# Shaping an antibody against a bacterial OmpA family protein

The target, an OmpA family protein or one domain of it: MTVNGYSDNGGGEGINFPLSVQRATTVADFLAAQGVARDHITARGYGSANPIASNDTPEGRAKNRRVEIVVS

The starting antibody Fv: VH: DVQLQESGPSLVKPSQTLSLTCSVTGDSVTSGYWSWIRKFPGNRLEYMGFVPHAGNPNYNPSLKSRISITRDTSKNQYYLDLNSVTTEDTATYYCANYNENYWGQGTLVTVSA VL: DIVLTQSPATLSVTPGNSVSLSCRASQSVKDFLHWYQQKSHESPRLLIKYASKLASGIPSRFSGSGSGTDFTLSINSVETEDFGMYFCQQFFSDNYTFGGGTKLEIK

Structure prediction before any mutation:
Amino acid sequence: MTVNGYSDNGGGEGINFPLSVQRATTVADFLAAQGVARDHITARGYGSANPIASNDTPEGRAKNRRVEIVVS
Amino acid sequence: DVQLQESGPSLVKPSQTLSLTCSVTGDSVTSGYWSWIRKFPGNRLEYMGFVPHAGNPNYNPSLKSRISITRDTSKNQYYLDLNSVTTEDTATYYCANYNENYWGQGTLVTVSA
Amino acid sequence: DIVLTQSPATLSVTPGNSVSLSCRASQSVKDFLHWYQQKSHESPRLLIKYASKLASGIPSRFSGSGSGTDFTLSINSVETEDFGMYFCQQFFSDNYTFGGGTKLEIK
């Protein structure tokens, strides 16, 4: 499975990418603690890519600060 | 089993452009962080920049006026261009993927007349 | 730029003893700090992620602690394969920076 982390666009991409990686890793570690084999989980950060809402509003930015889990 | 490999000239003359290629296998350059780091004589490491899957590259401000990091998704490669080099740019250059923490083996580039 | 100061510059140790390496940041980087090892003629290897998280495949004798400005890499019972350079790196700002390194050498 893949755990994809995202940020809003509130910082430069140098900040956004590590933040998104940390977000994904936190969820991956949680899944491993729930019994998923850790070597079956890939955690990736995408920074501010693929917004699902407007980055121009606080509400939109909050929706973009997310993790997506893709089972494959 | 992501692998990164640097290629390019080992000798560049002052004032020329240093151009390096990172060839990636086992992952796509459209995914994650694809960066360049260099190590100077005396073991000082310097982050140069990265190209994201989308959006603008992030560059070290000290290099911003002369650095370009680009990619070719059809070849699964990304590139470093460093303009107007001086002897102070002599270093071992590494390409790296921060998401998986894979590094190339490094390539020494000497800038000399 | 955020300056990372590593100390000592060189650390001599007999295998089997434990050591601690220091990294001090000029301003808070929270936990956005990595530790790398680089042996002669090798690429850097990530040891510790986000100040305290052991990287995949790294022996448990390595550990990291600290947050904000003061960080420590600890090696419990140093082995002969551990000699080499150790670097800290911050990625809290848009301009990532490395410390100057600590050389771990045999006493």

The site spans a helical stretch of the target and a nearby strand and loop. The heavy chain meets Glu13, Gly14, Phe17, Arg44 and Tyr46, while the light chain runs along the helix from Gly14 to Asp29. Antibody residues are always marked heavy or light, and unmarked residues are the target's. Numbering is sequential along each chain rather than by an antibody scheme.

All structures and binding changes here come from computation, and none has been observed experimentally. Each mutant is compared with the parent, the best design up to that point.

## 1. What does heavy N99R + light S93I do?

The pair is expected to reduce affinity, and the parent stays. Heavy Asn99 in CDR-H3 grazes Val21 and the strand around Arg44, and light Ser93 in CDR-L3 grazes Gly14 and Ile15. The mutant has no reliable pose. A long, positive side chain may sit badly near Arg44, but either mutation could be responsible.

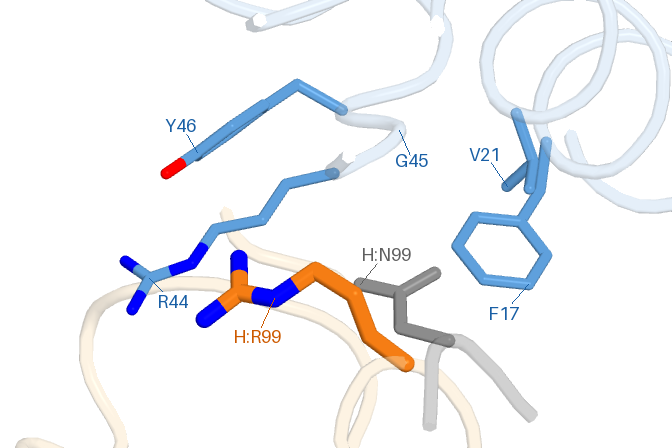
Heavy N99R near Phe17, Val21 and Arg44, with the old side chain gray, the new one orange and target residues blue. Throughout, dashed lines are the polar contacts of just the one model drawn; only those that persist from model to model count as bonds in the text.

## 2. How does heavy A54N fare?

It is expected to enhance affinity and becomes the parent. This CDR-H2 position goes from no steady contact to brushing Glu13. More happens nearby: heavy Tyr33 gains hydrogen bonds to Glu13 and the Tyr46 backbone and packs against Tyr46. Heavy Ser31 loses its bond to Arg44, and heavy Phe50 and Pro52 leave Phe17. The benefit probably comes indirectly, through resettled loops.

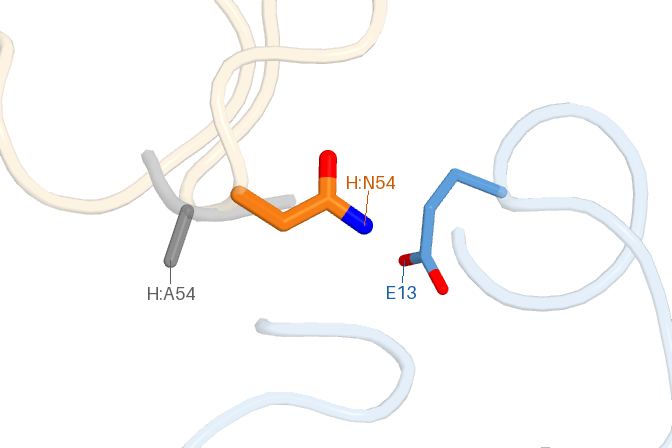
Heavy A54N beside Glu13.

## 3. What follows from heavy F50W + light D31I + light Y96H?

Together they are expected to reduce affinity, so the parent stands. In the parent, heavy Phe50 (CDR-H2) lies against Glu13 and Gly14, and light Asp31 (CDR-L1) hydrogen-bonds to Gln22. Light Tyr96 (CDR-L3) bonds to the Gly14 backbone and covers Pro18. No dependable pose emerges for the mutant. Tryptophan may crowd the helix, isoleucine cannot make the side-chain bond, and histidine has less reach than tyrosine.

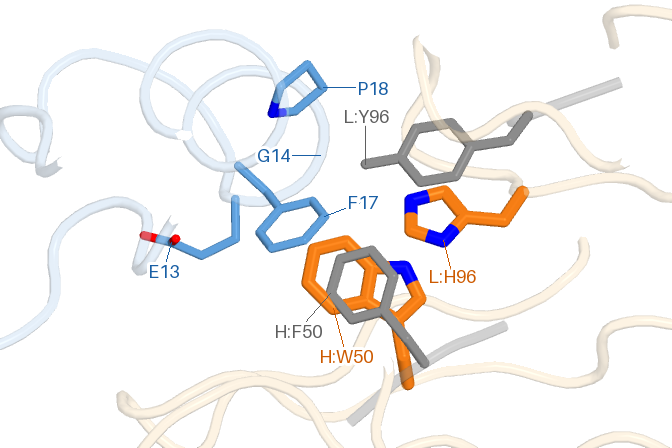
Heavy F50W and light Y96H around Glu13, Gly14, Phe17 and Pro18.

## 4. What about heavy N99L + light F92Y?

This mutant is expected to enhance affinity, and both mutations carry forward. In the parent, heavy Asn99 touches Phe17 and Arg44 and bonds to the Gly45 backbone. Leucine instead nestles against Phe17, Pro18 and Val21, a nonpolar patch that plausibly suits it. Light 92 in CDR-L3 only skims Ile15 either way, though its share is not isolated. Heavy His53 gains a bond to Ser48, while heavy Glu100 loses its salt bridge to Arg44.

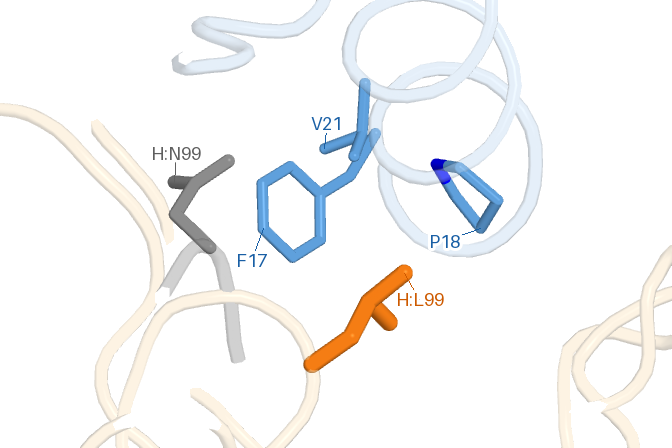
Heavy N99L against Phe17, Pro18 and Val21, with the old binder laid onto the new pose.

## 5. Where does heavy L99I + light Y96D lead?

It is expected to reduce affinity sharply and is dropped. The mutant cannot be placed with confidence. Isoleucine branches closer to the backbone than leucine and may fit the nonpolar patch less well. Aspartate at light 96 puts a short, charged group where a ring covered Gly14 and Pro18.

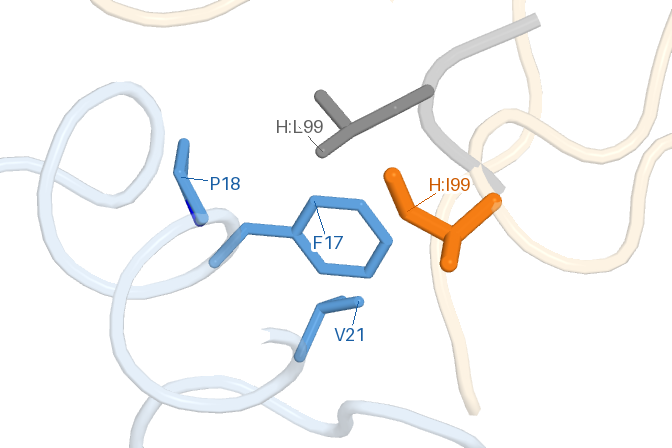
Heavy L99I by Phe17, Pro18 and Val21.

## 6. How does heavy G32R + heavy L99I compare?

Here the mutations are expected to reduce affinity greatly, leaving the parent in place. Heavy Gly32 in CDR-H1 just reaches Tyr46, and arginine may find no room there. The pose is again uncertain. Two poor results cast suspicion on heavy Ile99, but each includes a drastic second mutation.

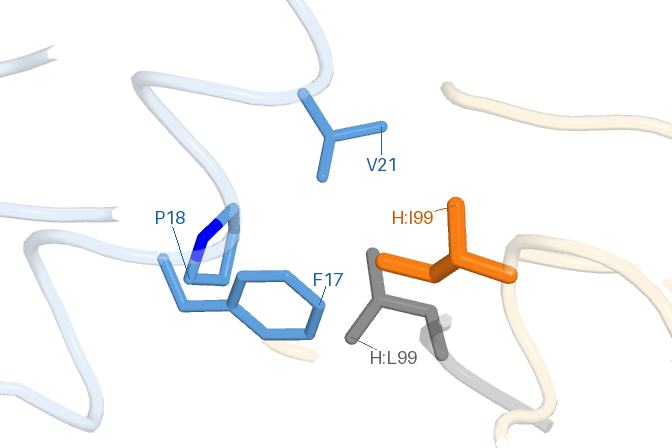
Heavy L99I near Phe17, Pro18 and Val21, with the mutant laid onto the parent's pose.

## 7. What comes of heavy P52Y + light Y96W?

The combination is expected to reduce affinity by a wide margin and is set aside. Heavy Pro52 in CDR-H2 rests on Glu13, and light Tyr96 bonds to the Gly14 backbone. Both replacements add bulk at the same end of the helix, and tryptophan lacks tyrosine's hydroxyl. Crowding is plausible, though there is no trustworthy pose to confirm it.

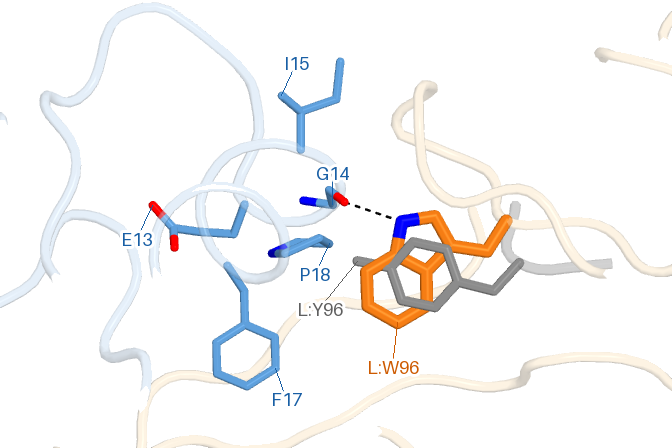
Light Y96W near Gly14, Phe17 and Pro18.

## 8. What is the effect of heavy Y98A + heavy L99V?

Trimming both CDR-H3 residues is expected to reduce affinity steeply, and the parent is kept. Heavy Tyr98 packs and hydrogen-bonds with Arg44, whereas alanine makes no lasting contact. Valine keeps Phe17 and Val21 but misses Pro18, which light Phe32 and Tyr96 also release. The smaller side chains probably leave the interface underfilled.

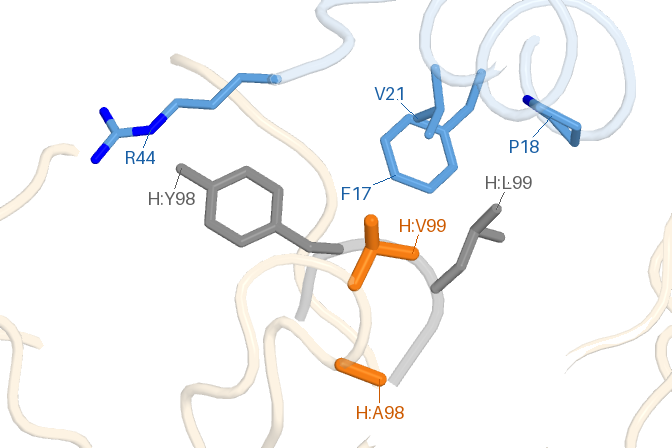
Heavy Y98A and L99V with Phe17, Pro18, Val21 and Arg44.

## 9. How does heavy S31N + light F91T turn out?

These mutations are expected to enhance affinity, giving a new parent. Each keeps its partner: heavy 31 in CDR-H1 stays on Tyr46, and light 91 in CDR-L3 on Pro18. Elsewhere, heavy Glu100 regains its salt bridge to Arg44 and heavy Asn58 reaches Gly14, while heavy Tyr98 leaves Arg44 and heavy Leu99 leaves Pro18. The restored charge pair may help, but the contacts do not single out either mutation.

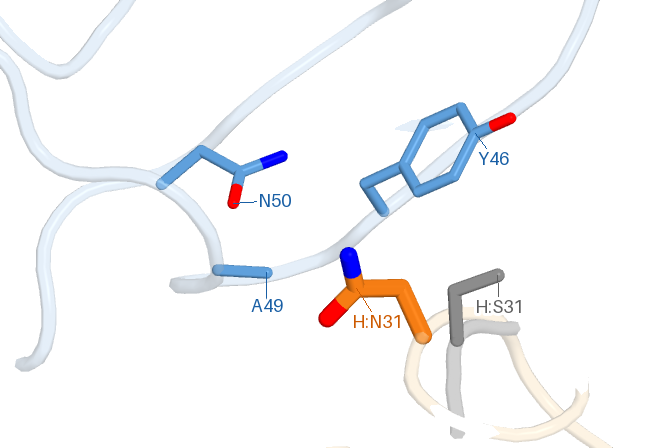
Heavy S31N near Tyr46, Ala49 and Asn50.

## 10. What happens with heavy H53E + light S93M?

The result is expected to reduce affinity severely, so neither mutation stays. Heavy His53 in CDR-H2 lies against Ser48 and Ala49, while light Ser93 hardly meets Ile15. The mutant's pose is unresolved. Glutamate might be repelled by nearby Glu13, though methionine could also contribute.

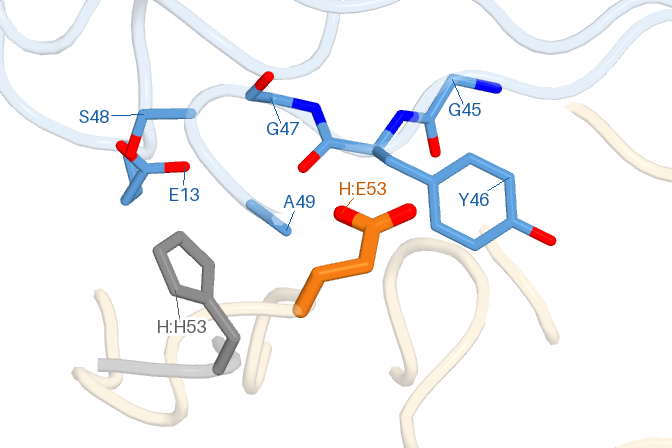
Heavy H53E near Glu13, Ser48 and Ala49, with the mutant laid onto the parent's pose.

## 11. What does heavy Y33W + heavy P52V bring?

It is expected to reduce affinity substantially, and the parent remains. Heavy Tyr33 in CDR-H1 links helix and loop, packing on Phe17, Tyr46 and Gly47 and bonding to Glu13 and the loop backbone. Tryptophan is wider and has no hydroxyl, so it may break that link. Valine also alters heavy 52 beside Glu13, and no convincing pose is available to separate the two.

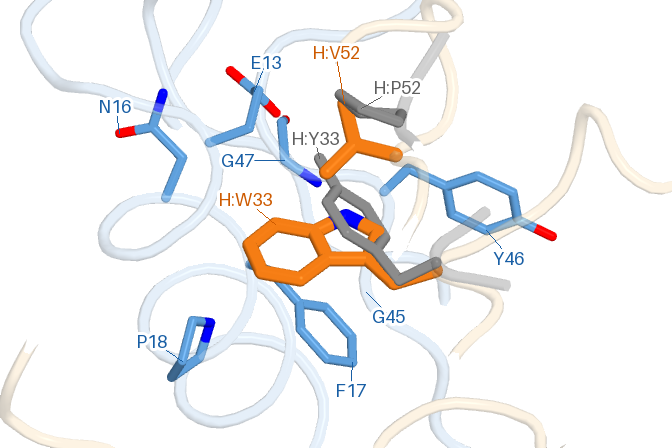
Heavy Y33W and P52V near Glu13, Phe17 and Tyr46, with the mutant laid onto the parent's pose.

## 12. How does heavy P52S + heavy H53P + heavy Y98F perform?

The trio is expected to enhance affinity and becomes the parent. Heavy Ser52 keeps proline's contact with Glu13. Heavy Pro53 rests on Tyr46 where histidine met Ser48 and Ala49, and heavy Asn54 takes over Ala49. Heavy Phe98 packs against Phe17, where tyrosine had no steady partner. Moving the proline may reshape CDR-H2, and losing the hydroxyl may suit the nonpolar patch, but the credit cannot be divided.

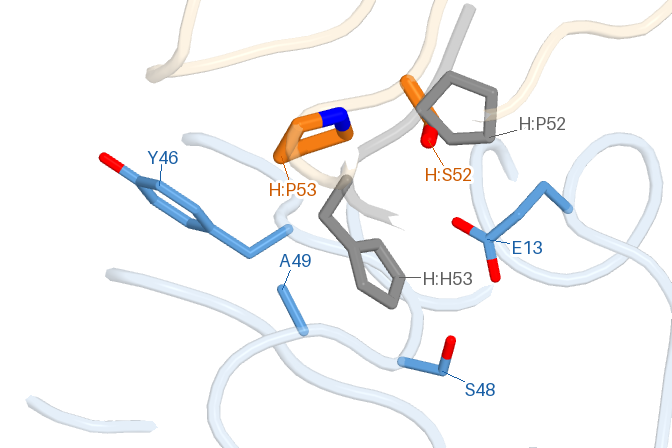
Heavy P52S and H53P near Glu13, Tyr46, Ser48 and Ala49.

## 13. What does light L54S do?

It is expected to leave affinity about the same and is not adopted. Neither leucine nor serine at this CDR-L2 position holds a target contact, which probably explains the indifference to size and polarity.

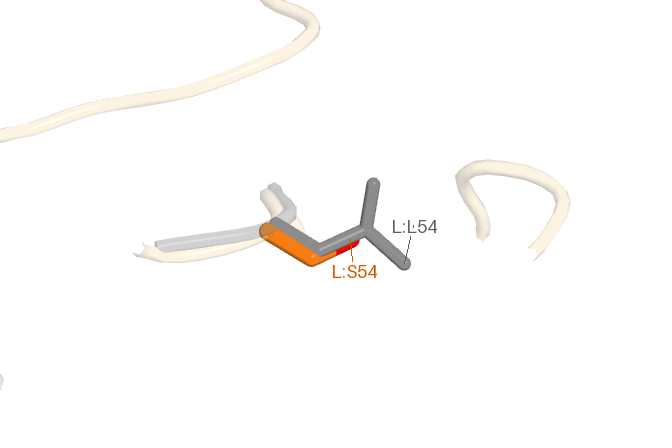
Light L54S, with no target residue close enough to draw.

## 14. What results from heavy G32P + heavy F98L + light S93K?

This set is expected to reduce affinity, so the parent continues. Proline packs on Arg44, Gly45 and Tyr46, more than glycine managed. However, heavy Leu98 loses Phe17, and light Lys93 lacks serine's faint contact with Gly14 and Ile15. Heavy Tyr33 and Ser52 also stop packing on Glu13, and heavy Asn54 leaves Ala49. The losses apparently outweigh the new packing.

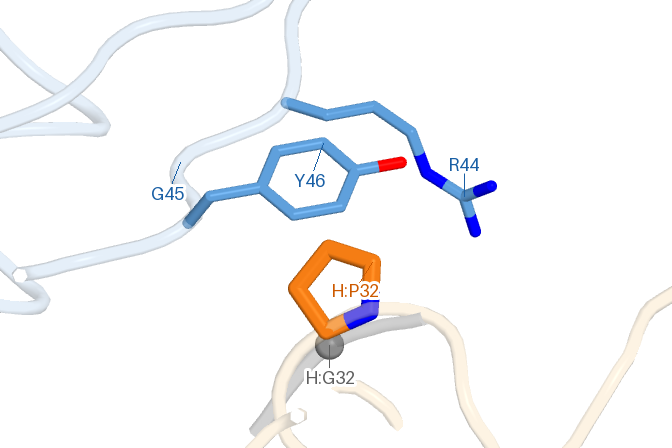
Heavy G32P against Arg44, Gly45 and Tyr46.

## 15. How does light A51T compare?

Affinity is expected to stay essentially unchanged, and the parent is retained. This CDR-L2 position makes no steady contact with either side chain. Heavy Tyr33 stops packing on Glu13, suggesting that this contact alone matters little.

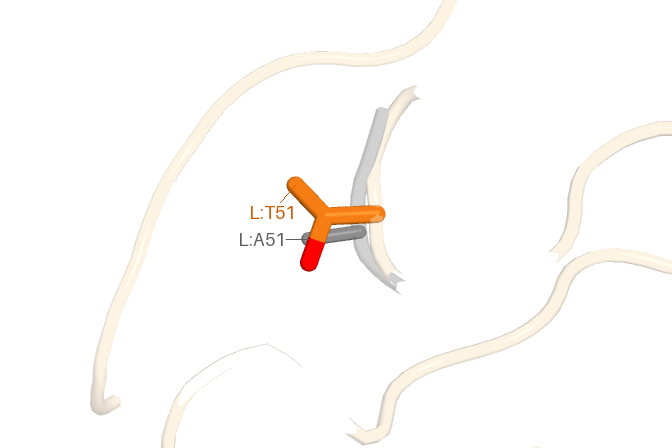
Light A51T, with no target residue within drawing range.

## 16. What about heavy D27E + heavy Y33L?

The two are expected to reduce affinity and are discarded. Glutamate at heavy 27 in CDR-H1 preserves the salt bridge to Arg44. Heavy Leu33 keeps only Phe17, giving up tyrosine's hydrogen bonds and its hold on the loop. Heavy Phe98, heavy Leu99 and light Tyr96 also lose Phe17. The missing tyrosine is the likelier cause, although it is not tested alone.

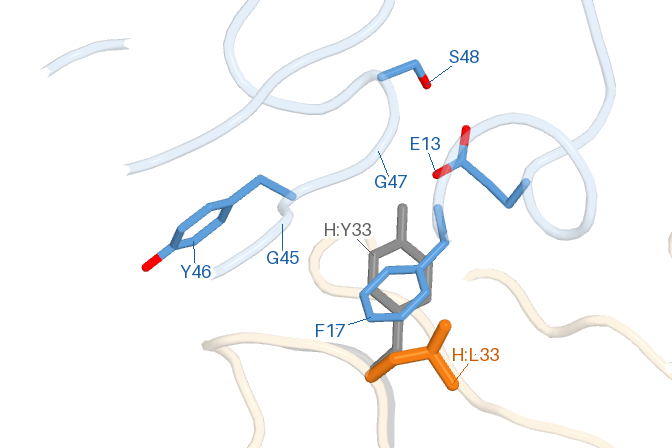
Heavy Y33L among Glu13, Phe17, Tyr46 and Gly47.

## 17. Where does heavy F98Y + light D94I lead?

This pairing is expected to reduce affinity heavily, and the parent holds. Heavy Tyr98 only grazes Phe17, where phenylalanine packed against it. In CDR-L3, light Asp94 lies on Gly14 and Ile15, but isoleucine keeps neither. Earlier parents tolerate heavy Tyr98, so the aspartate may matter more, perhaps because a negative charge suits the start of a helix.

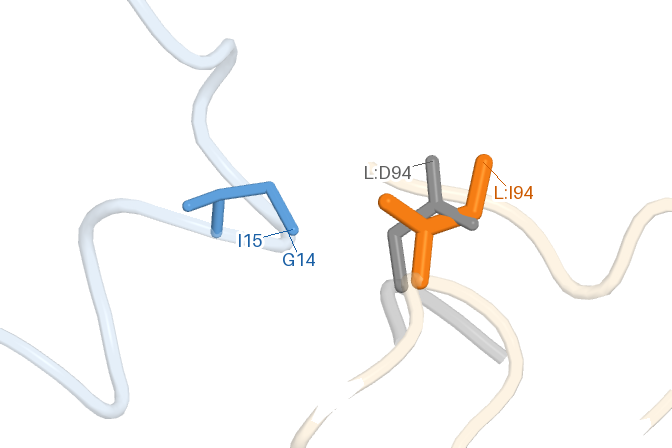
Light D94I near Gly14 and Ile15.

## The best design

Mutant 12 is the best overall. It is expected to enhance affinity greatly over the start, and its interface is predicted with confidence. It carries heavy S31N + P52S + H53P + A54N + Y98F + N99L and light F91T + F92Y.

Its sequence: VH: DVQLQESGPSLVKPSQTLSLTCSVTGDSVTNGYWSWIRKFPGNRLEYMGFVSPNGNPNYNPSLKSRISITRDTSKNQYYLDLNSVTTEDTATYYCANFLENYWGQGTLVTVSA VL: DIVLTQSPATLSVTPGNSVSLSCRASQSVKDFLHWYQQKSHESPRLLIKYASKLASGIPSRFSGSGSGTDFTLSINSVETEDFGMYFCQQTYSDNYTFGGGTKLEIK

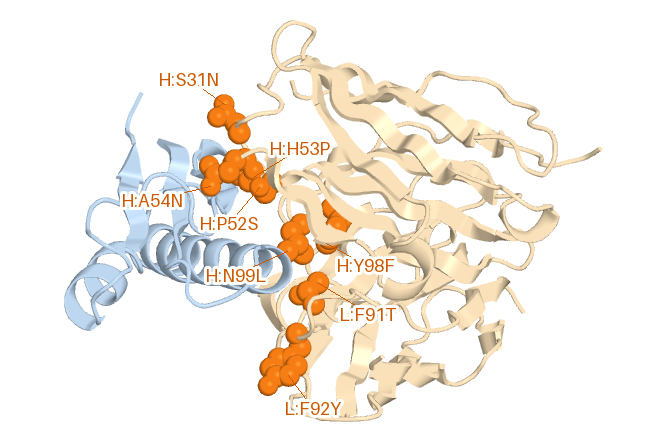
The final complex, with the target pale blue, the binder pale orange and side chains that differ from the start as orange spheres.

## What this target wants

The predictions favor a nonpolar and aromatic core around Phe17, Pro18 and Val21, supplied by heavy Phe50, Phe98 and Leu99 and light Phe32 and Tyr96. Threonine suffices at light 91. Tyrosine appears to suit heavy 33 and light 96 because it both packs and hydrogen-bonds, the first to Glu13 and Gly47, the second to Gly14.

Around this core, the favored design offers matching polar groups. Acidic heavy 27 and 100 meet Arg44, light Lys53 meets Asp29, and light Asp31, Tyr50 and Lys49 bond to Gln22 and Thr25. Light Asp94 sits by Gly14 and Ile15, and compact residues at heavy 52 to 54 fit against Glu13, Tyr46 and Ala49.

The predictions disfavor replacing either core tyrosine, adding bulk at heavy 32, 50 or 52, putting an acid at heavy 53, shrinking heavy 98, making light 94 nonpolar, and using arginine, isoleucine or valine at heavy 99. These warnings come from combined mutations, so each is provisional. The mutations tried at light 51 and 54, which make no steady target contact, offer no predicted gain.